# Changing a nanobody against a DUF3343 protein

A proline, its rigid ring following a valine and a leucine along a strand, is the most distinctive residue of the site considered here. The target was a DUF3343 domain-containing protein from Intestinibacter, possibly just one domain of it, and the binder was a nanobody.

Target: MNEMYIISFNSTHQAIKCDKVFGKNEMDYAVLPTPREITQSCGISIKFSIENIDNVKEIIDENQIEYKGMYKIFKQDGKKQVEEIN

Starting nanobody: QVQLQESGGGLVQAGGSLRLSCAVSGITVSDLYSYWYRQAPGKQRELVAIIYENGNQVYADSAKGRFTISRDNTKNTVYLQMDNLKPEDTAVYYCNAGTIFNQYWGQGTQVTVSS

Modelled complex:
């Protein structure tokens, strides 16, 4: 894939809550470490499909999941780029 | 040609210990972040532990204080040391590893903890 989309979190608790909620709702997602381009500290992020972004946001709001941001990660000229989305 | 193969599962009495191994081929394990997940019958998959490329570790609450994730770069292998096992730890344990663009999964290894 040329790009991916993630939700990053300020706390491990919120990331694990999101993982549990997305699993219960049978979302298309994966757990991964937060890329260093977003933060130099380690953290947990949730990868999701951009075509599902409206459903992702709805589920997050309905379950009062707190997150740091949503990001697009892609390669441009062989270099990783990170853009916040919204 | 990246492959992850779990081993080390089995039957163990409550209070016992197991060490799971995830042998990685086709890529250098120190270039990866690695995870252990588990799934019990009829339950959703849950995260157990993560080890980052830099060696930092993160644990789910259910694993803290009892489980240790580690990596041996000379053997290209990721481990999960599980101590003080409880019946609720019974599950298939999967290793996952990857980079931000590529994820790889193992086939799973069964852990059964008897009371």
């Amino acid at each position: 894939m040329n790009e991916m989309y993630i939700i990053s979190f300020n706390s491990t608790h919120q990331a694990i809550k999101c993982d549990k909620v997305f699993g219960k709702n049978e979302m298309d997602y994966a757990v991964l470490p937060t890329p260093r381009e977003i933060t130099q500290s380690c953290g947990i992020s949730i990868k999701f499909s951009i075509e599902n972004i409206d459903n992702v946001k709805e589920i997050i709001d309905e379950n009062q999941i707190e997150y740091k941001g949503m990001y697009k990660i892609f390669k441009q000229d062989g270099k990783k780029q990170v853009e916040e989305i919204n | 040609q990246v492959q992850l193969q779990e081993s080390g599962g089995g039957l163990v009495q409550a209070g016992g210990s197991l060490r799971l191994s995830c042998a990685v081929s086709g890529i250098t394990v120190s270039d990866l972040y690695s995870y252990w997940y588990r799934q019990a019958p009829g339950k959703q998959r849950e995260l157990v532990a993560i080890i980052y490329e830099n060696g930092n570790q993160v644990y789910a609450d259910s694993a803290k204080g009892r489980f240790t994730i580690s990596r041996d770069n000379t053997k290209n292998t990721v481990y999960l040391q599980m101590d003080n096992l409880k019946p609720e730890d019974t599950a298939v344990y999967y290793c996952n590893a990857g980079t931000i663009f590529n994820q790889y999964w193992g086939q799973g290894t069964q852990v059964t903890v008897s009371s």

Nothing was made or assayed; all structures and binding effects are predictions. Each step changed the current lead, meaning the best design so far, and was compared with it. Numbering runs sequentially along each chain rather than following an antibody scheme. The starting nanobody had no reliable placement on the target.

## Step 1: p.Tyr33Ala

The binder's Tyr33, in CDR1, had no assignable contacts and was cut back to alanine. The variant was inferior by the score. It too lacked a reliable placement, so no structural reason could be given.

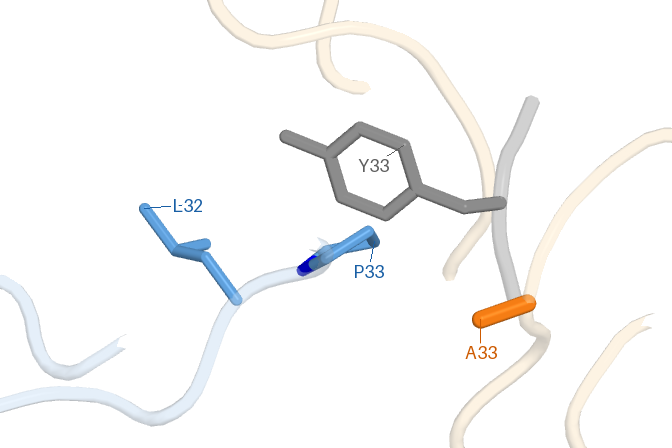
The p.Tyr33Ala change near target Leu32 and Pro33, with the old side chain gray, the new one orange and target residues blue. In every panel, a dashed line is a polar contact in that particular model; the discussion ignores those that don't recur across predictions.

## Step 2: p.Gln103His

Histidine replaced the binder's Gln103 in CDR3, whose partners were likewise unknown. The score rated this inferior, and the nanobody remained unplaced.

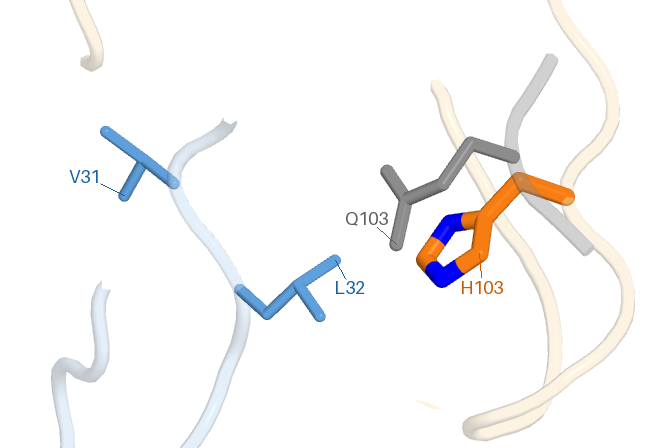
The p.Gln103His change near target Val31 and Leu32.

## Step 3: p.Tyr33Phe and p.Tyr35Ser

Two CDR1 tyrosines without defined contacts changed, one losing its hydroxyl and the other its ring. The score was essentially level and the start stayed the current lead. With neither design placed, this said little about either position.

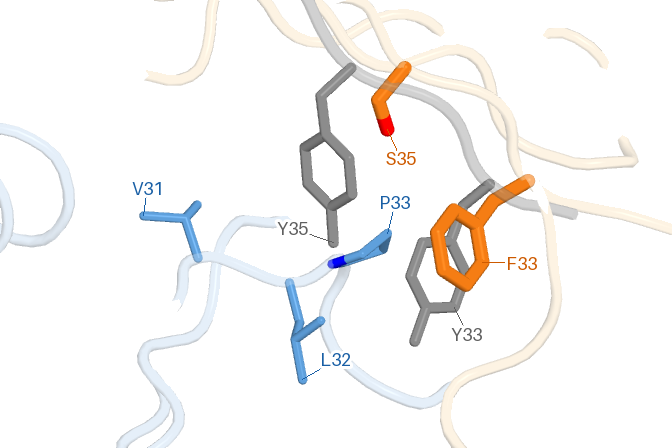
The p.Tyr33Phe and p.Tyr35Ser changes near target Val31, Leu32 and Pro33.

## Step 4: p.Tyr52Lys, p.Asn56Asp, p.Val58Leu and p.Phe101Leu

Three CDR2 residues and one in CDR3 changed, none with known partners. The combination proved inferior by the score and yielded no trustworthy complex to explain why.

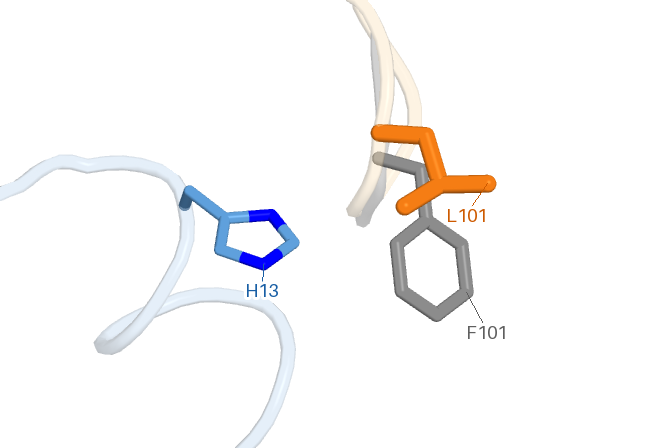
The p.Phe101Leu change near target His13, with the old binder laid onto the new pose.

## Step 5: p.Tyr52Asp and p.Ile100Tyr

The binder's Tyr52 in CDR2 and Ile100 in CDR3, both without defined contacts, became aspartate and tyrosine. Superior by the score, this became the current lead.

A credible complex now appeared. Binder Asp52 formed a salt bridge with target Arg36, while binder Tyr100 lay against target Met4, Pro33, Pro35 and Ile73 and hydrogen-bonded to the backbone of Pro33 and Thr34. A charge pair and an aromatic anchor plausibly settled the nanobody, though their shares could not be separated.

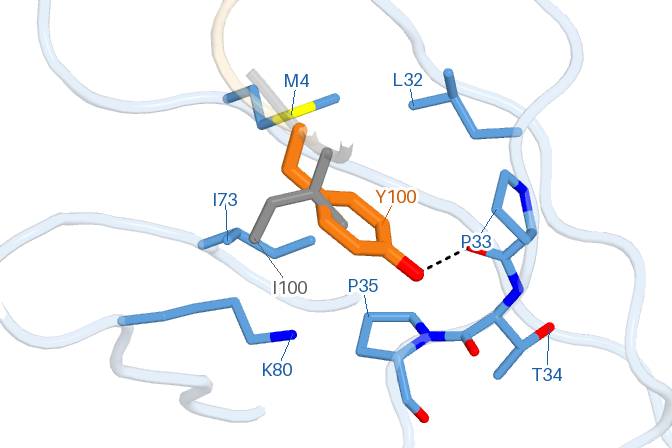
The p.Ile100Tyr change among target Met4, Leu32, Pro33, Thr34, Pro35, Ile73 and Lys80.

## Step 6: p.Asn54Asp

The binder's Asn54 in CDR2, which grazed target Arg36, became aspartate. The score was about the same, and the change was not kept. Asp54 did form a salt bridge with Arg36, but perhaps added little because binder Asp52 already paired with that arginine.

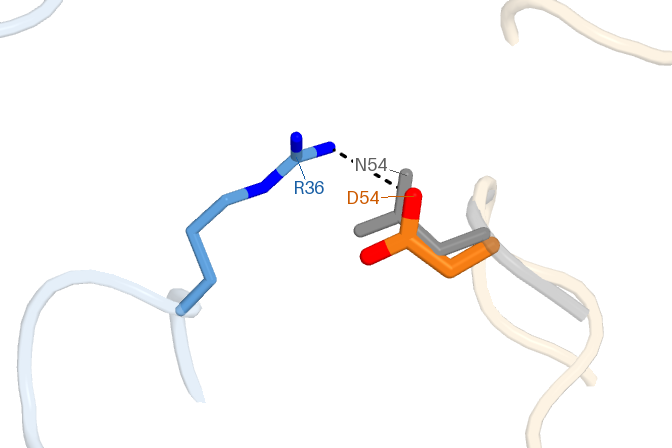
The p.Asn54Asp change beside target Arg36.

## Step 7: p.Tyr33Phe and p.Gln103His

Binder Tyr33 had rested on target Pro33, and binder Gln103 had brushed target Leu32. Their joint replacement was superior by the score and was carried forward.

Binder Phe33 covered both Leu32 and Pro33 of the target, a nonpolar surface suited to a plain ring, while His103 only skimmed target Val31 and Leu32. Elsewhere, binder Glu46 gained a salt bridge with target Lys20, and binder Asp52 settled against Pro33. Binder Tyr100 traded its contacts with target Pro33 and Thr34 for a hydrogen bond to Lys80. The gain may have reflected this wider rearrangement.

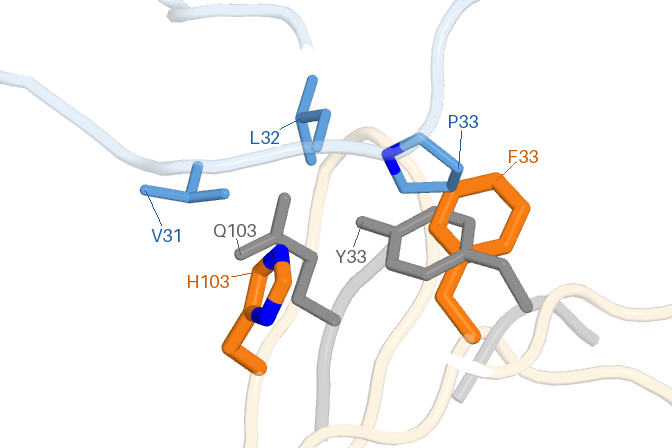
The p.Tyr33Phe and p.Gln103His changes beside target Val31, Leu32 and Pro33.

## Step 8: p.Phe101Asp

Aspartate replaced the binder's Phe101 in CDR3, which had leaned on target Met1, Glu3 and Met4. This single change was far superior by the score and gave the new current lead. Asp101 made a salt bridge with target Lys47. Pairing that charge was apparently worth more than laying a ring on the possibly mobile N-terminus.

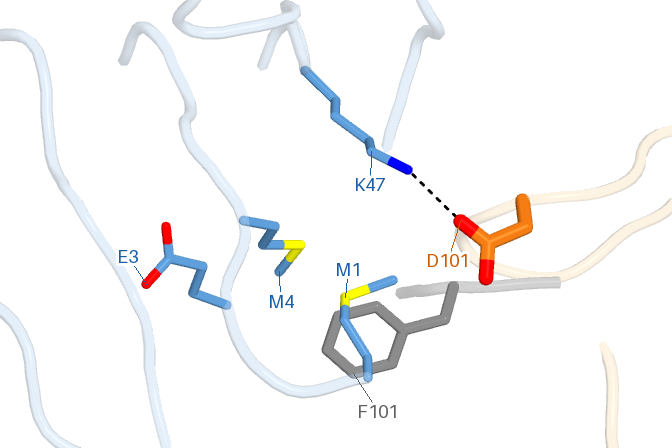
The p.Phe101Asp change with target Met1, Glu3, Met4 and Lys47.

## Step 9: p.Tyr35Trp and p.Tyr59Arg

Binder Tyr35 had packed against target Val31 and hydrogen-bonded to its backbone; binder Tyr59, in CDR2, had just reached target Thr12. The score judged the variant far inferior.

Trp35 kept the packing without the hydrogen bond, and Arg59 stayed peripheral. Binder Tyr37 and Ile50 gained contacts with target Asp19 and Leu32, respectively, but binder Gln44 lost its packing on target Lys20 and the Asp101 bridge to target Lys47 broke. The bulkier ring may have shifted the interface.

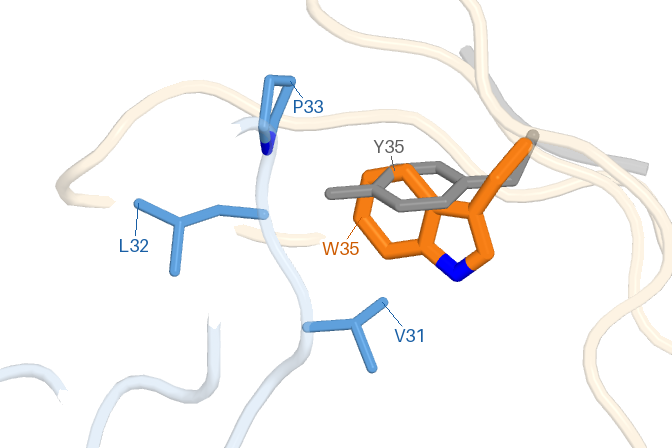
The p.Tyr35Trp change beside target Val31, Leu32 and Pro33.

## Step 10: p.Tyr35Phe and p.Tyr59Phe

The same binder tyrosines, one bonded to target Val31 and one grazing Thr12, each lost their hydroxyl. The result was inferior by the score. Phe35 still lay on Val31, Phe59 stayed marginal, and binder Ile50 gained target Ile44. The missing hydrogen bond to the Val31 backbone was the likeliest cost.

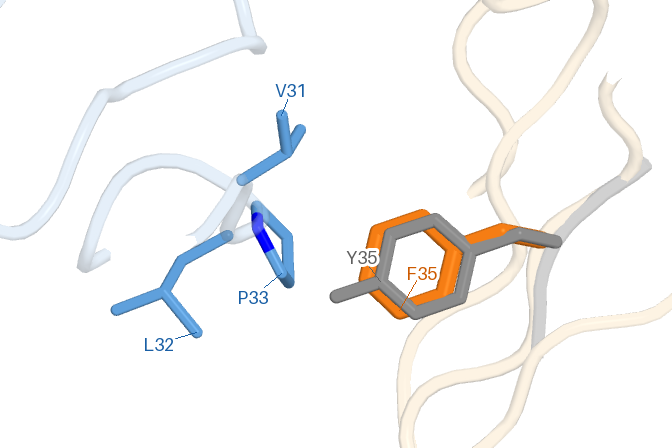
The p.Tyr35Phe change beside target Val31, Leu32 and Pro33.

## Step 11: p.Tyr100Arg and p.Asp101Arg

Binder Tyr100 had nestled against target Met1, Met4 and Leu32, its backbone hydrogen-bonded to target Lys47, which also paired with binder Asp101. The double arginine was far inferior by the score and lost any reliable placement. Two positive charges near the lysine were probably repelled.

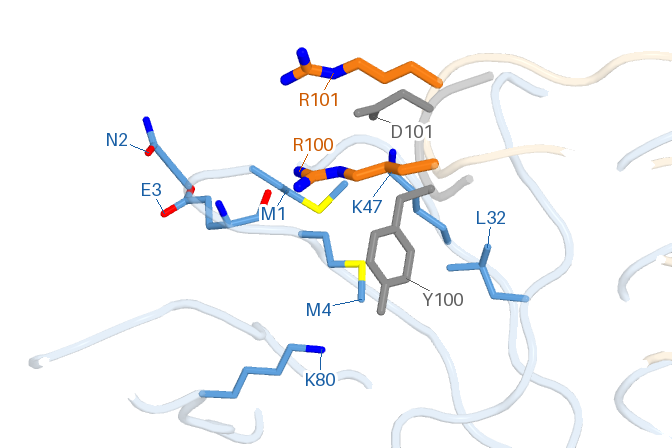
The p.Tyr100Arg and p.Asp101Arg changes laid onto the earlier pose, near target Met4, Leu32, Lys47 and Lys80.

## Step 12: p.Asp52Leu, p.Val58Phe, p.Tyr100Leu and p.Asp101Phe

In CDR2, binder Asp52 had touched target Pro33, and Val58 had lain on target Gly43 and Ile44; Tyr100 and Asp101 held the contacts just described. By the score this set was far inferior, and no dependable complex remained. Losing the partner for target Lys47 likely contributed, but the four changes could not be disentangled.

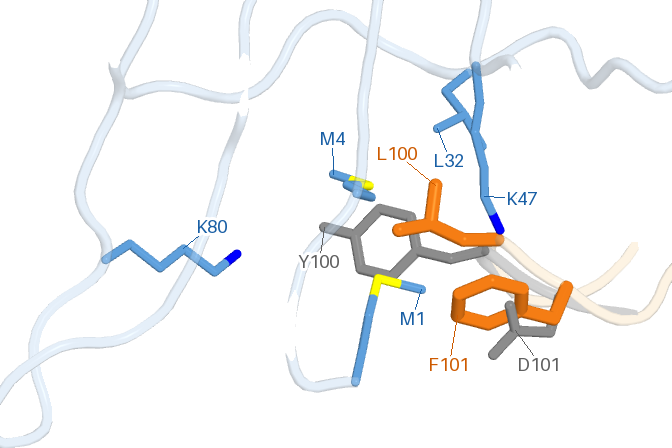
The p.Tyr100Leu and p.Asp101Phe changes laid onto the earlier pose, near target Met4, Leu32, Lys47 and Lys80.

## Step 13: p.Ser34Ala and p.Thr99Asp

Binder Ser34 in CDR1 had no persistent target contact, and Thr99 in CDR3 had brushed target Leu32. The pair came out superior by the score and joined the current lead. Ala34 stayed clear of the target and Asp99 still only brushed Leu32, so contacts did not explain the gain.

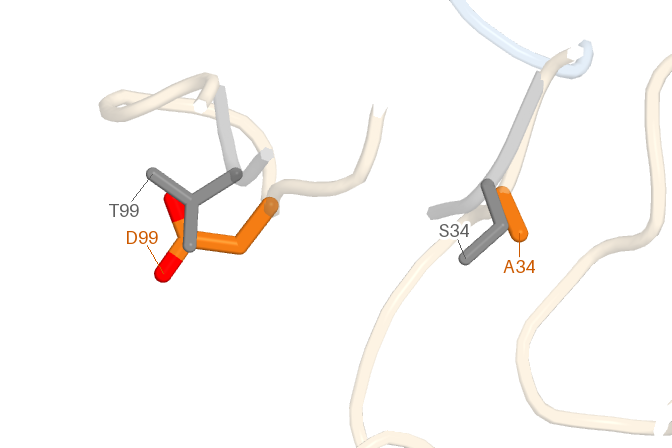
The p.Thr99Asp and p.Ser34Ala changes, with no target residue close enough to draw.

## Step 14: p.Tyr35Met, p.Asn54Asp, p.Tyr59Thr and p.His103Phe

Binder Tyr35 had held the target's Val31 backbone, while Asn54, Tyr59 and His103 had lightly touched target Arg36, Thr12 and the Val31–Leu32 pair, respectively. This variant was far inferior by the score.

Asp54 bridged to Arg36, Thr59 stayed marginal, and Phe103 and Ile50 packed against target Ala30 and Leu32, respectively. However, Met35 kept only the packing on Val31, and binder Asp101 left target Lys47 for Met1. Those two lost polar links probably outweighed the additions.

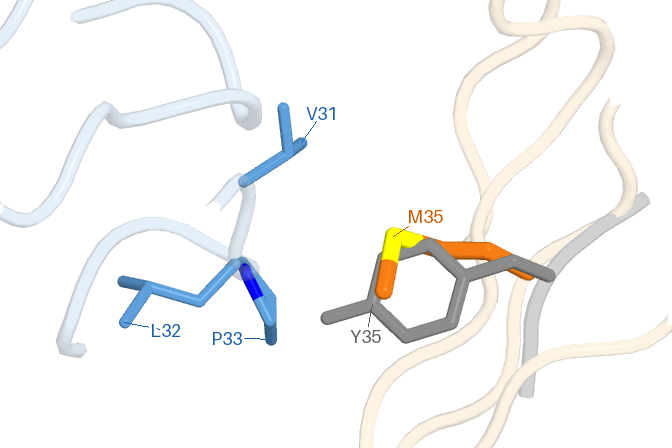
The p.Tyr35Met change beside target Val31, Leu32 and Pro33.

## Step 15: p.Val29Phe, p.Leu32Ala, p.Asn54Asp and p.Tyr59His

The binder's Val29 and Leu32 in CDR1 had no lasting target contacts; its Asn54 and Tyr59 grazed target Arg36 and Thr12. The score found this combination superior, and it became the current lead.

Asp54 bridged to Arg36 and binder Ile50 gained target Ile44, while Phe29 and Ala32 stayed off the target and His59 stayed peripheral. Since p.Asn54Asp alone had been neutral earlier, its bridge could not simply take the credit; CDR1 shape may also have mattered.

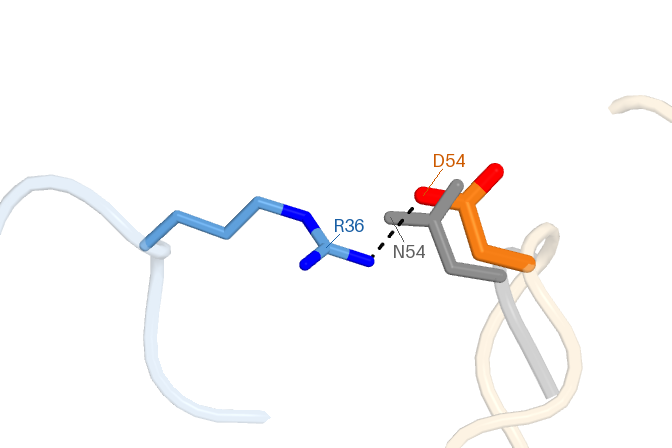
The p.Asn54Asp change beside target Arg36.

## Step 16: p.Phe33Val

Valine replaced binder Phe33, which had spanned target Leu32 and Pro33. That alone was far inferior by the score. Val33 reached only Pro33, suggesting that this patch needed the breadth of a ring as well as nonpolar character.

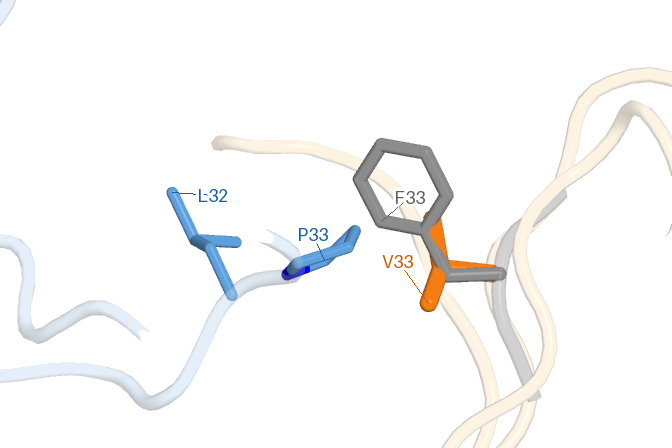
The p.Phe33Val change beside target Leu32 and Pro33.

## Step 17: p.Asp99Glu and p.Asp101Arg

Binder Asp99 had skimmed target Leu32, and Asp101 had paired with target Lys47. Far inferior by the score, the variant could not be placed reliably. As in step 11, reversing the charge facing the lysine was the probable cause, though it was not isolated.

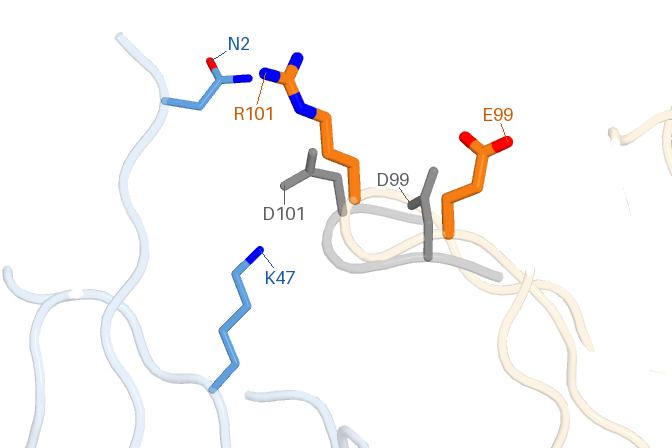
The p.Asp101Arg and p.Asp99Glu changes laid onto the earlier pose, near target Asn2 and Lys47.

## Step 18: p.Asn56Asp and p.Asp101Trp

Binder Asn56 in CDR2 had grazed target Arg36, while Asp101 had held target Lys47. The outcome was inferior by the score. Asp56 formed no salt bridge, and Trp101 lay on target Met1, Glu3 and Met4, as phenylalanine once had. Again a ring seemed a poor substitute for the charge pair.

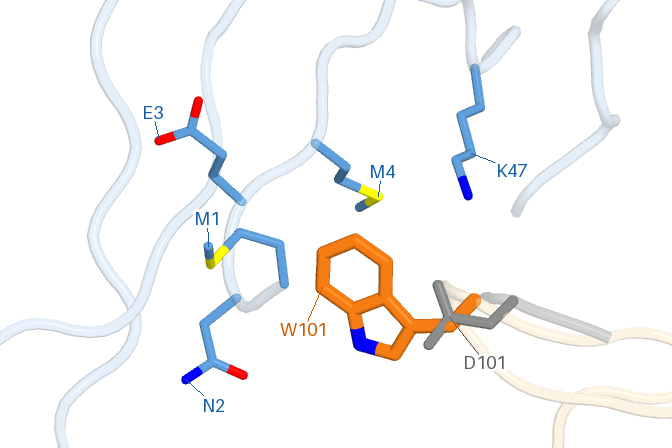
The p.Asp101Trp change with target Met1, Glu3, Met4 and Lys47.

## Step 19: p.Asp54Glu and p.Tyr100Leu

Binder Asp54 had bridged to target Arg36, and binder Tyr100 had packed against target Met4 and Leu32, with hydrogen bonds to Lys47 and Lys80. The score rated the pair inferior. Glu54 kept the bridge, and Leu100 kept the packing and its backbone bond to Lys47. The Lys80 bond disappeared, a plausible cost, although the longer glutamate may have contributed.

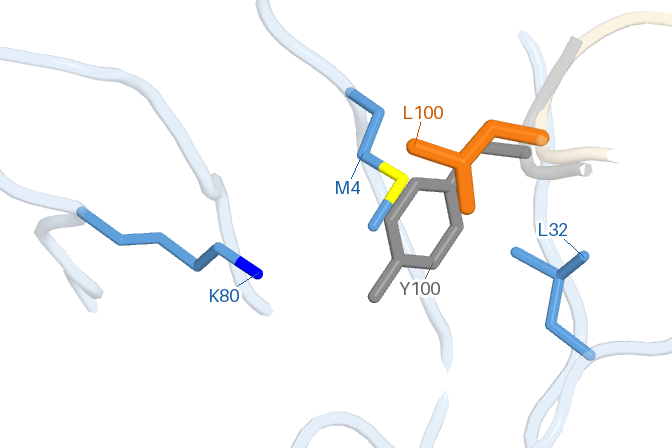
The p.Tyr100Leu change with target Met4, Leu32 and Lys80.

## The resulting design

The best design was the one from step 15, which also carried the changes from steps 5, 7, 8 and 13. It was far superior to the start by the score and had a confidently predicted interface.

Final nanobody: QVQLQESGGGLVQAGGSLRLSCAVSGITFSDAFAYWYRQAPGKQRELVAIIDEDGNQVHADSAKGRFTISRDNTKNTVYLQMDNLKPEDTAVYYCNAGDYDNHYWGQGTQVTVSS

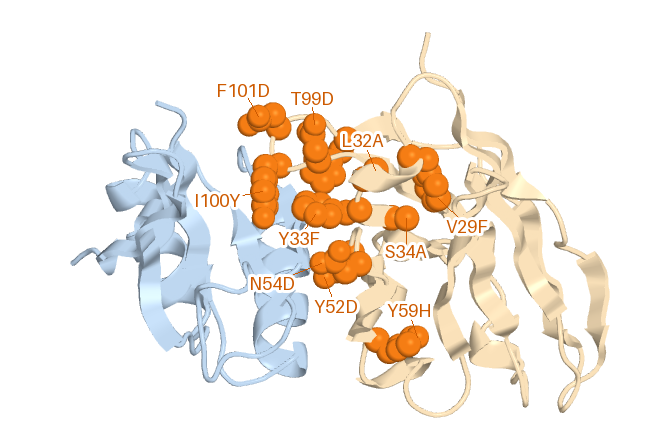
The whole final complex, with the target pale blue, the binder pale orange and side chains that differ from the start as orange spheres.

## What the predictions favored for this target

The predictions favored nonpolar cover for the target's Val31–Pro33 stretch, with acidic residues meeting nearby positive charges. The clearest single-change evidence supported aspartate at binder position 101, facing target Lys47, and phenylalanine at 33, over target Leu32 and Pro33. Grouped changes supported tyrosines at binder 35 and 100, which combined packing with hydrogen bonds to the target's Val31 backbone and Lys80, respectively.

Binder Asp52 and Asp54 met target Arg36, although the second acid brought no clear gain alone. Binder Leu47, Ile50 and Val58 covered target Ile44, while framework Gln44 and Glu46 engaged target Lys20 and Asp61 bonded to target Thr12; none of these supporting positions was probed individually.

The predictions disfavored a positive or aromatic residue at binder 101, a small side chain at 33, and giving up the tyrosine at 35 or 100. Extra packing elsewhere did not appear to repay the loss of those polar links.